Client: A tryptophan sits in a loop just past a helix, at a site rich in leucine and methionine. The target is a Streptomyces anti-sigma factor antagonist, and the binder is a nanobody.

The target sequence is: MDTGRRRPGRKREDDVNDPHEGHARADEATPRNTRLSICPLTDRAGVEVAGEICLPTHEAWEQALERVAQRQHGAYYFELSALTFIDMAGATALAMTAQGLHGGQRFVLECPPPALRRLLELFWPDLSVIEVAAS

The starting nanobody is: QVQLQESGGGLVQAGGSLRLSCAASGTTLSTINMGWYRQAPGKQREWVAGILDTGRTGYADFVKGRFTISRDNAKNTVFLQMNSLKPEDTAVYYCNRLDISPDGGPDPWGKGTQVTVSS

This is the structural model for those sequences.
Amino acid sequence: MDTGRRRPGRKREDDVNDPHEGHARADEATPRNTRLSICPLTDRAGVEVAGEICLPTHEAWEQALERVAQRQHGAYYFELSALTFIDMAGATALAMTAQGLHGGQRFVLECPPPALRRLLELFWPDLSVIEVAAS
Amino acid sequence: QVQLQESGGGLVQAGGSLRLSCAASGTTLSTINMGWYRQAPGKQREWVAGILDTGRTGYADFVKGRFTISRDNAKNTVFLQMNSLKPEDTAVYYCNRLDISPDGGPDPWGKGTQVTVSS
């Protein structure tokens, strides 16, 4: 009978069990903090993005971008003041999604991390569908 | 320790071409974002061109499509093809990683390679 229970806490690295059984890895389920949160804004079309965009969170980021590109007409806002880290692949995904916009769609970035702003300035200088909101 | 070695500079007449090379030891260039910079006497070092690990390239306005950055992963080398050279392109040219990655600042600068463009 499988109890169905998962071990709380973080995953263990030291499965020093018998060579005769696996340990076990029990891959115990350890509750984990969400590293990326993307929530709709309440006062305009857009999302608030909090946390880190990095390899473990790329799929969630890319799915959010895909949904926006398929449905949005006009300005779509990214509130980024709580975005603490974005890697180059995540920043590139935003820029490449913006390159595919048409029909008056545009992105407005609020409080982007300095690294994201610099990437756009250096490698997408003519990408006018992205604008950085003042301050 | 990362060491960067620039080569391919020289004396050329205006309108001519040069190809600069950047070889690295202590790192794999294909996995990092690289750039070319230049410094004329008495001036600050300035960014010229960059190439991302994805292959996307970017250029300073003053090169206006005259320069092309590229990478050869098999040789662990980044290149700068410079065409239609002008006297104002005269400078020592350097390569280094771009400063737009949160993972790092510049590696130690190499000696650079002198480019001199005569009228």
């Amino acid at each position: 009978m499988d109890t169905g229970r998962r071990r709380p806490g973080r995953k263990r690295e030291d499965d020093v069990n018998d060579p005769h059984e696996g340990h076990a890895r029990a891959d115990e389920a350890t509750p984990r903090n969400t590293r990326l949160s993307i929530c709709p804004l309440t006062d305009r079309a857009g999302v608030e993005v909090a946390g880190e965009i990095c390899l473990p969170t790329h799929e969630a980021w890319e799915q959010a971008l895909e949904r926006v590109a398929q449905r949005q007409h006009g300005a779509y806002y990214f509130e980024l003041s709580a975005l603490t880290f974005i890697d180059m692949a995540g920043a590139t995904a935003l820029a490449m999604t913006a390159q595919g916009l048409h029909g008056g769609q545009r992105f407005v970035l609020e409080c982007p991390p300095p690294a994201l702003r610099r990437l756009l300035e250096l490698f997408w200088p003519d990408l006018s569908v992205i604008e950085v909101a003042a301050s | 320790q990362v060491q960067l070695q620039e080569s391919g500079g020289g004396l050329v007449q205006a309108g001519g071409s040069l190809r600069l090379s950047c070889a690295a030891s202590g790192t794999t260039l294909s996995t990092i974002n690289m750039g070319w910079y230049r410094q004329a006497p008495g001036k600050q070092r300035e960014w010229v061109a960059g190439i991302l690990d994805t292959g996307r390239t970017g250029y300073a306005d003053f090169v206006k499509g005259r320069f092309t950055i590229s990478r050869d992963n098999a040789k662990n080398t980044v290149f700068l093809q410079m065409n239609s050279l002008k006297p104002e392109d005269t400078a020592v040219y350097y390569c280094n990683r771009l400063d737009i990655s949160p993972d790092g600042g510049p590696d130690p600068w190499g000696k650079g390679t002198q480019v001199t463009v005569s009228s």

How do they meet?

Consultant: Every structure and outcome here is computed, and none has been checked by experiment. Numbering is sequential along each chain, with no antibody scheme. The nanobody's framework Trp47 rests against target Leu122, and its CDR3 Leu98 against target Phe123. Other side chains from the CDR loops reach the target's Met88, Arg118, Leu119 and that tryptophan, Trp124.

Client: What do the nanobody swaps Gly58Arg in CDR2 and Asp99Gln in CDR3 do?

Consultant: They are predicted to weaken binding. Gly58 grazes target Leu122 and Phe123, while Asp99 has no stable contact. The variant has no reliable docked position, so crowding by arginine is only an inference.

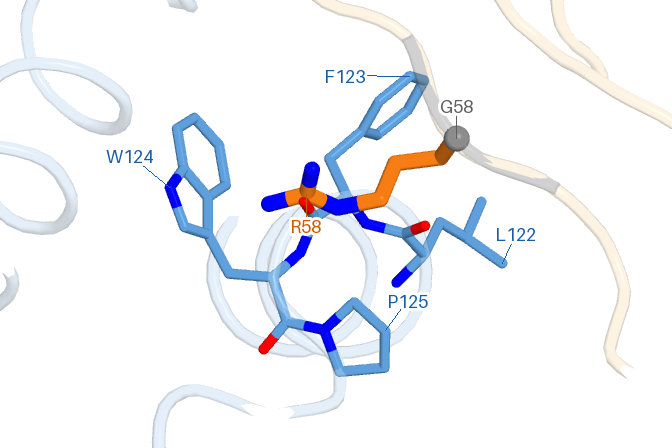
Gly58Arg overlaid on the earlier pose near target Leu122 and Phe123, with the old side chain gray, the new one orange and target residues blue. In every panel, a dashed line is a polar contact in that particular model; the text follows the consensus of the predictions, so the two can differ.

Client: And Leu52His in CDR2 with Pro102Leu in CDR3?

Consultant: This design ranks worse than the start. Leu52 nestles against target Leu119, Phe123 and Trp124, whereas Pro102 makes no lasting contact. The new arrangement is uncertain, but polar histidine plausibly suits that greasy patch less well.

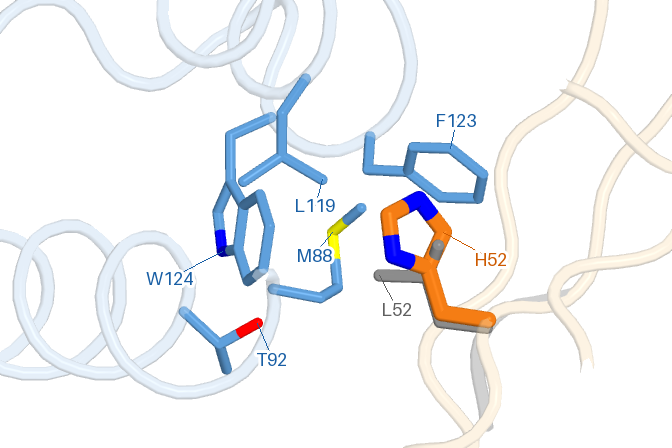
Leu52His overlaid on the earlier pose, beside target Leu119, Phe123 and Trp124.

Client: How about Asn33Lys in CDR1 with Ile51Val in CDR2?

Consultant: The design is predicted to bind worse, and it cannot be placed with confidence. Asn33 lies against target Met88, and Ile51 just brushes target Phe123. A long, charged lysine may be a poor neighbour for methionine, though either swap could be responsible.

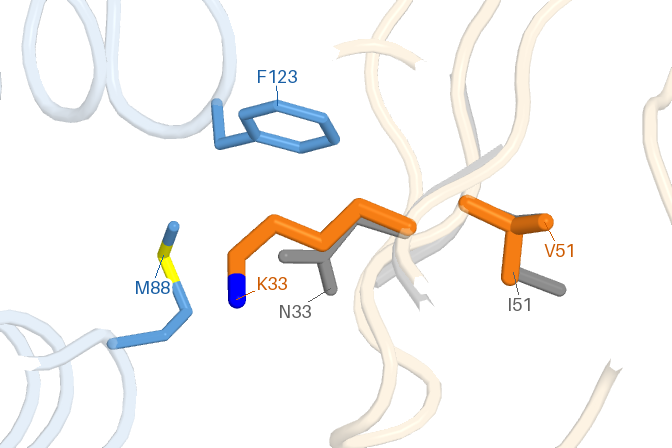
Asn33Lys and Ile51Val on the earlier pose, with target Met88 and Phe123.

Client: What about Leu52Ile and Gly58Ser?

Consultant: The pair ranks worse, so the start remains the best design so far. Both original residues meet target Phe123, and their replacements have no dependable contacts to read. Isoleucine branches nearer the backbone and serine adds a hydroxyl, so either might disturb a close fit.

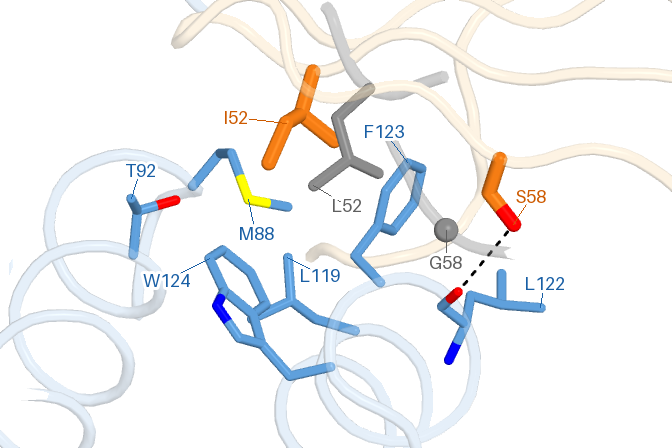
Leu52Ile and Gly58Ser with target Leu119, Leu122, Phe123 and Trp124.

Client: What happens with Arg56Asn in CDR2 and Pro106Gly in CDR3?

Consultant: Together they are predicted to strengthen binding, and both carry forward. Arg56 lies against target Phe123 and Trp124 and hydrogen-bonds to the Phe123 backbone; the shorter asparagine keeps only Trp124. Position 106 has no steady contact either way.

Elsewhere, binder Trp47 gains target Phe123, Pro102 gains target Leu122, and Asp103 forms a salt bridge with target Arg118, which Ile100 stops touching. Glycine may let CDR3 settle differently, but neither swap can take the credit alone.

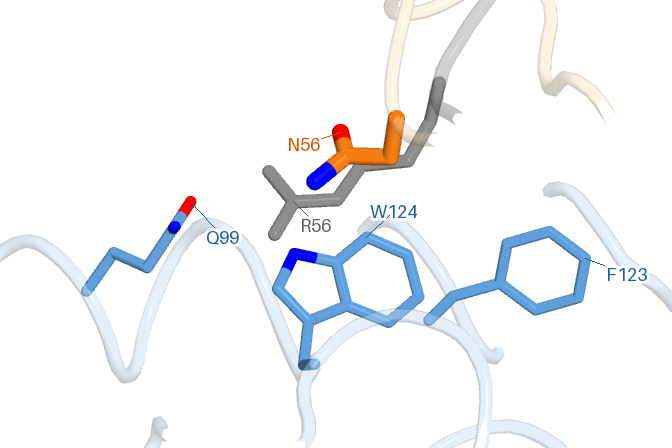
Arg56Asn with target Gln99, Phe123 and Trp124.

Client: From there, what do Tyr59Val in CDR2 and Asp103Asn in CDR3 do?

Consultant: The design ranks about the same, and neither swap is kept. Position 59 skims target Leu122 before and after. Neutral asparagine gives up the salt bridge to target Arg118, and binder Pro102 loses Leu122, which suggests the bridge contributes little.

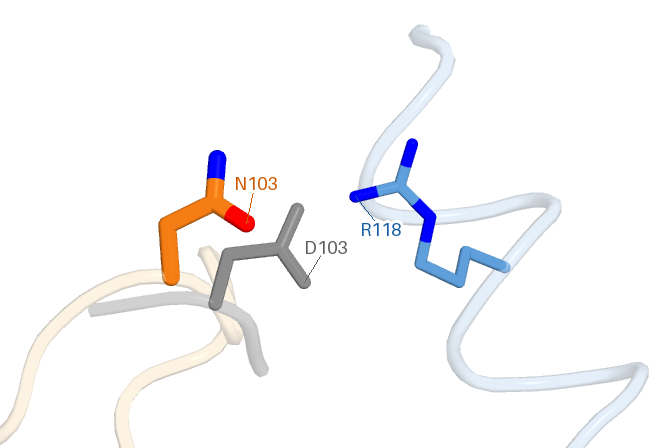
Asp103Asn with target Arg118.

Client: And Asn33Met with Gly58Leu?

Consultant: That ranks far worse than the best design so far. Asn33 touches target Met88, and Gly58 sits close to target Leu122 and Phe123. Both replacements add bulk where room may be scarce, although no trustworthy pose emerges to show it.

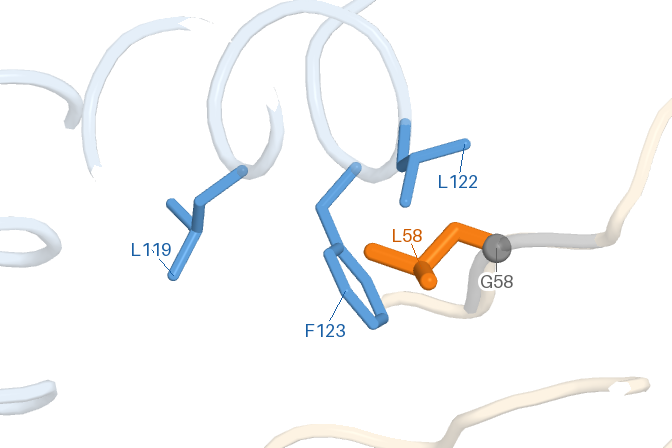
Gly58Leu superimposed on the earlier pose, near target Leu119, Leu122 and Phe123.

Client: What if Gly58Leu comes with Pro102Phe?

Consultant: Binding is predicted to weaken greatly, with no clear placement on the target. Pro102 had rested against target Arg118 and Leu122, so the new ring could matter. Still, Gly58Leu recurs from the previous design, making crowding near target Phe123 the simpler guess.

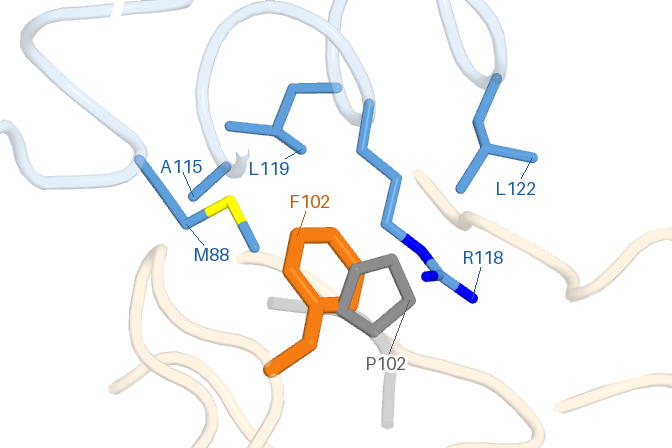
Pro102Phe with target Arg118, Leu119 and Leu122.

Client: How do Gly58Phe and Asp103Gly fare?

Consultant: They rank far worse, leaving the interface unresolved. Glycine cannot make Asp103's salt bridge to target Arg118, but losing that bridge was tolerated earlier. Suspicion falls more on a large ring replacing Gly58 beside target Leu122 and Phe123, though a looser CDR3 could contribute.

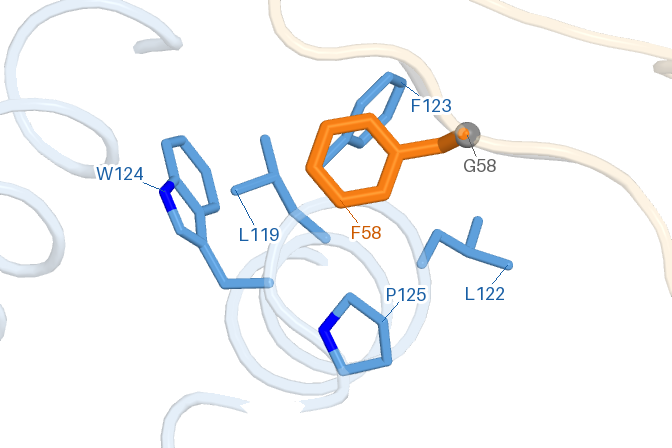
Gly58Phe laid over the earlier pose, near target Leu122, Phe123 and Trp124.

Client: What about Gly50Arg and Gly58Tyr, both in CDR2?

Consultant: This design is predicted to bind far worse. Both glycines lightly touch target Phe123, and their lack of side chains may be what leaves room for its ring. Arginine and tyrosine could fill that space, but their actual positions are uncertain.

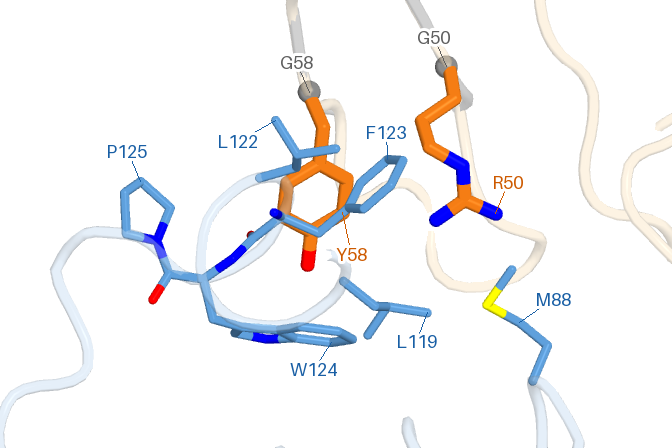
Gly50Arg and Gly58Tyr on the earlier pose, with target Leu122, Phe123 and Trp124.

Client: And Asn56Asp in CDR2 with Ile100Leu in CDR3?

Consultant: The result ranks far worse and has no convincing pose. Asn56 leans on target Trp124, and Ile100 on target Met88, Ala115 and Leu119. One swap puts negative charge beside an aromatic ring, while the other reshapes a hydrophobic contact; this design cannot separate them.

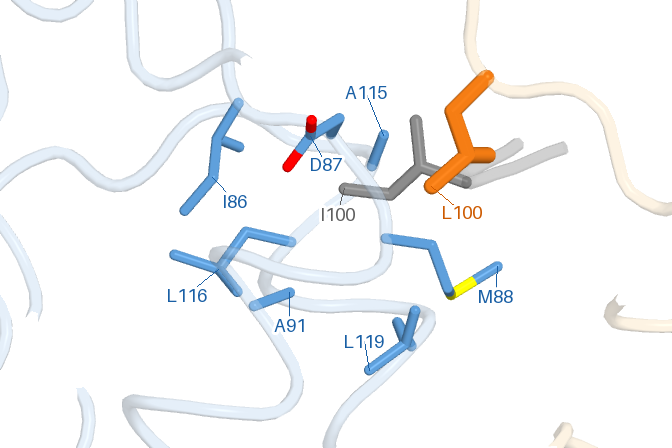
Ile100Leu overlaid on the earlier pose, near target Met88, Ala115 and Leu119.

Client: What do Ile100Lys and Pro102Val do?

Consultant: They are predicted to weaken binding sharply. Lysine would bring charge into Ile100's nonpolar surroundings, and valine removes proline's backbone constraint beside target Arg118 and Leu122. Without a reliable complex, both explanations remain tentative.

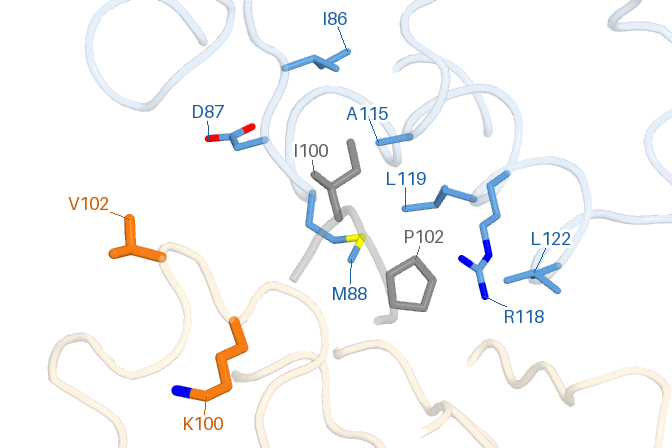
Ile100Lys and Pro102Val on the earlier pose, with target Met88, Ala115, Arg118 and Leu122.

Client: How about Asn56Asp with its neighbour Thr57Asn?

Consultant: That design also ranks far worse, and its contacts cannot be trusted. Thr57 only grazes target Leu122 and Phe123. Asp56 now appears in two large losses, suggesting that negative charge is unwelcome near target Trp124.

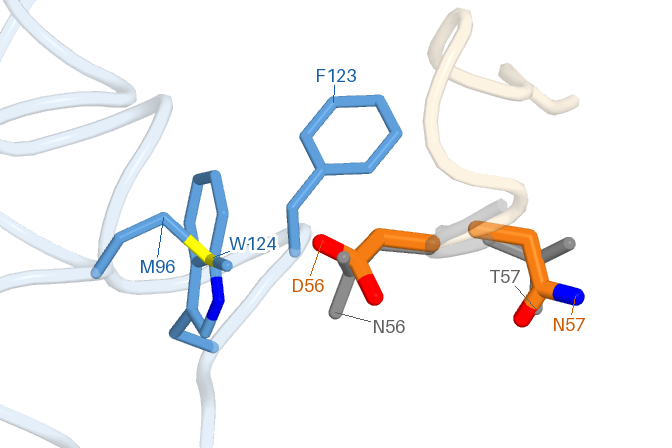
Asn56Asp and Thr57Asn on the earlier pose, with target Met96, Phe123 and Trp124.

Client: What if Ile100Leu is paired with Ser101Asp?

Consultant: Predicted binding is about unchanged, so neither swap stays. Leucine keeps target Met88, Ala115 and Leu119 and adds Ile86 and Asp87. Position 101 loses its faint touch on target Ala115, Pro102 loses target Leu122, and binder Asp103 loses its salt bridge. Leucine therefore seems tolerable, which points further toward Asp56 as the trouble in their earlier pairing.

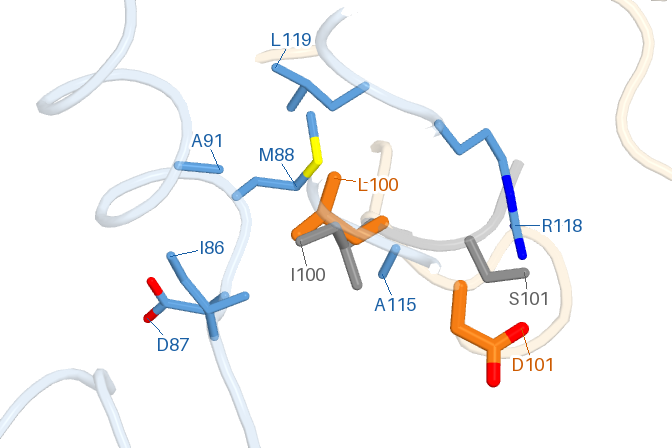
Ile100Leu and Ser101Asp with target Ile86, Asp87, Met88 and Ala115.

Client: And Gly50Gln with Thr57Leu?

Consultant: The nanobody is predicted to bind far worse, with no settled position. Gly50 and Thr57 both make glancing contact with target Phe123. As with arginine, glutamine at position 50 may crowd that ring, though the leucine could share the blame.

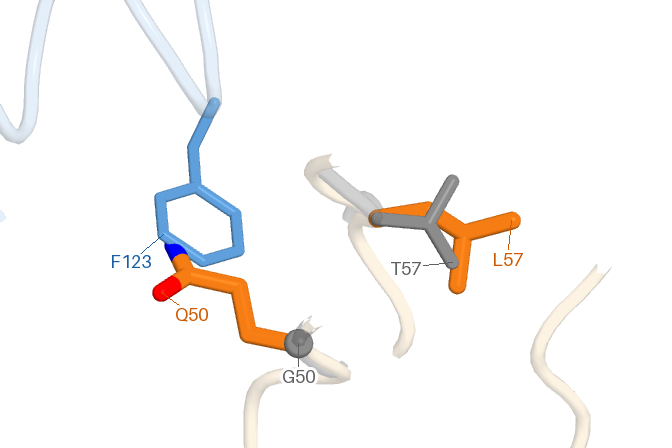
Gly50Gln and Thr57Leu laid over the earlier pose, beside target Phe123.

Client: What happens with Asn33Ser and Pro102Phe?

Consultant: This ranks far better and becomes the best design so far. Phenylalanine keeps proline's contacts with target Arg118 and Leu122 and extends to Leu119 and Phe123. The smaller serine only brushes target Met88. Binder Asn56 gains target Phe123, while Asp103's salt bridge disappears.

An aromatic ring covering the hydrophobic helix face is a plausible explanation, though serine may help too. The earlier loss with Pro102Phe now looks more attributable to Gly58Leu.

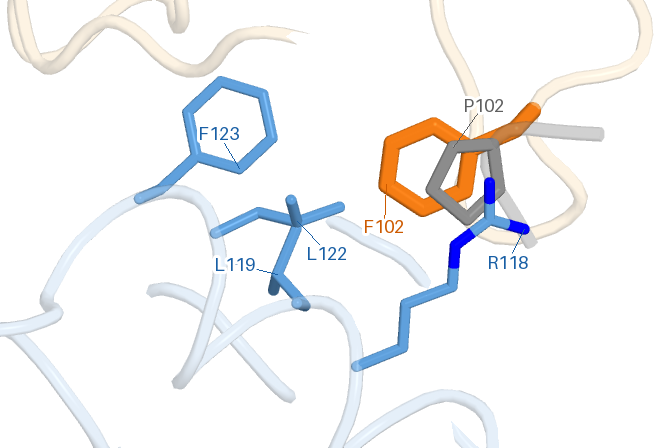
Pro102Phe with target Arg118, Leu119, Leu122 and Phe123.

Client: Building on that, what about Thr54Val in CDR2 and Asp107Leu in CDR3?

Consultant: They are predicted to strengthen binding, and both are kept. Thr54 touches target Met96; valine retains it and adds target Thr92. Trading a hydroxyl for a methyl probably suits that surface. Position 107 has no stable contact before or after, so contacts cannot explain any part it plays.

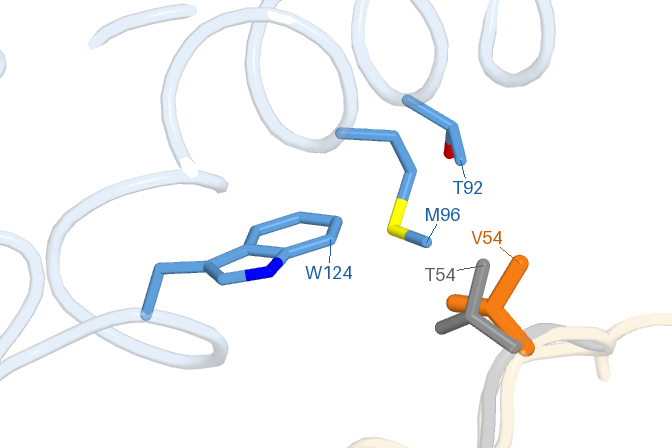
Thr54Val with target Thr92, Met96 and Trp124.

Client: Which design is best overall?

Consultant: That last one, which ranks far better than the start and has a confidently predicted interface. It carries Asn33Ser, Thr54Val, Arg56Asn, Pro102Phe, Pro106Gly and Asp107Leu.

Its sequence is: QVQLQESGGGLVQAGGSLRLSCAASGTTLSTISMGWYRQAPGKQREWVAGILDVGNTGYADFVKGRFTISRDNAKNTVFLQMNSLKPEDTAVYYCNRLDISFDGGGLPWGKGTQVTVSS

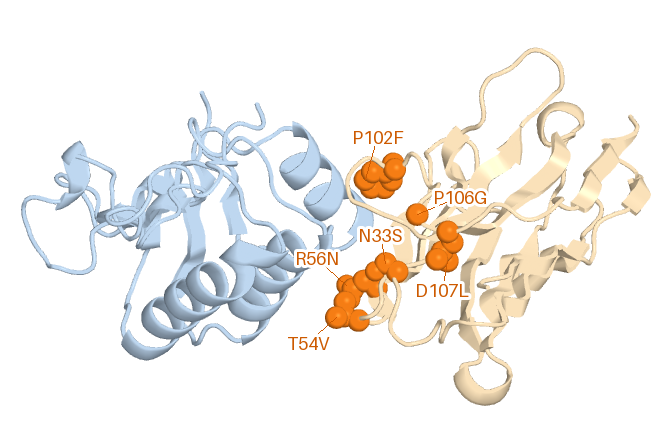
The whole final complex, with the target pale blue, the binder pale orange and side chains that differ from the start as orange spheres.

Client: So what does this target want from a binder?

Consultant: The predictions favor hydrophobic and aromatic side chains around target Phe123, supplied by binder Trp47, Leu52, Leu98 and Phe102. Nonpolar residues extend the interface, with Val54 against target Thr92 and Met96, and isoleucine or leucine at binder position 100 near target Ile86 and Ala115. At binder position 56 they favor neutral asparagine, which in the final model meets target Trp124 and hydrogen-bonds to the Phe123 backbone.

They also favor staying small, with glycine at binder positions 50 and 58 and serine at 33. They disfavor bulk there, histidine or isoleucine at 52, aspartate at 56 and lysine at 100, while the salt bridge to target Arg118 appears dispensable. Because every design changes two residues, these preferences for single positions remain inferences.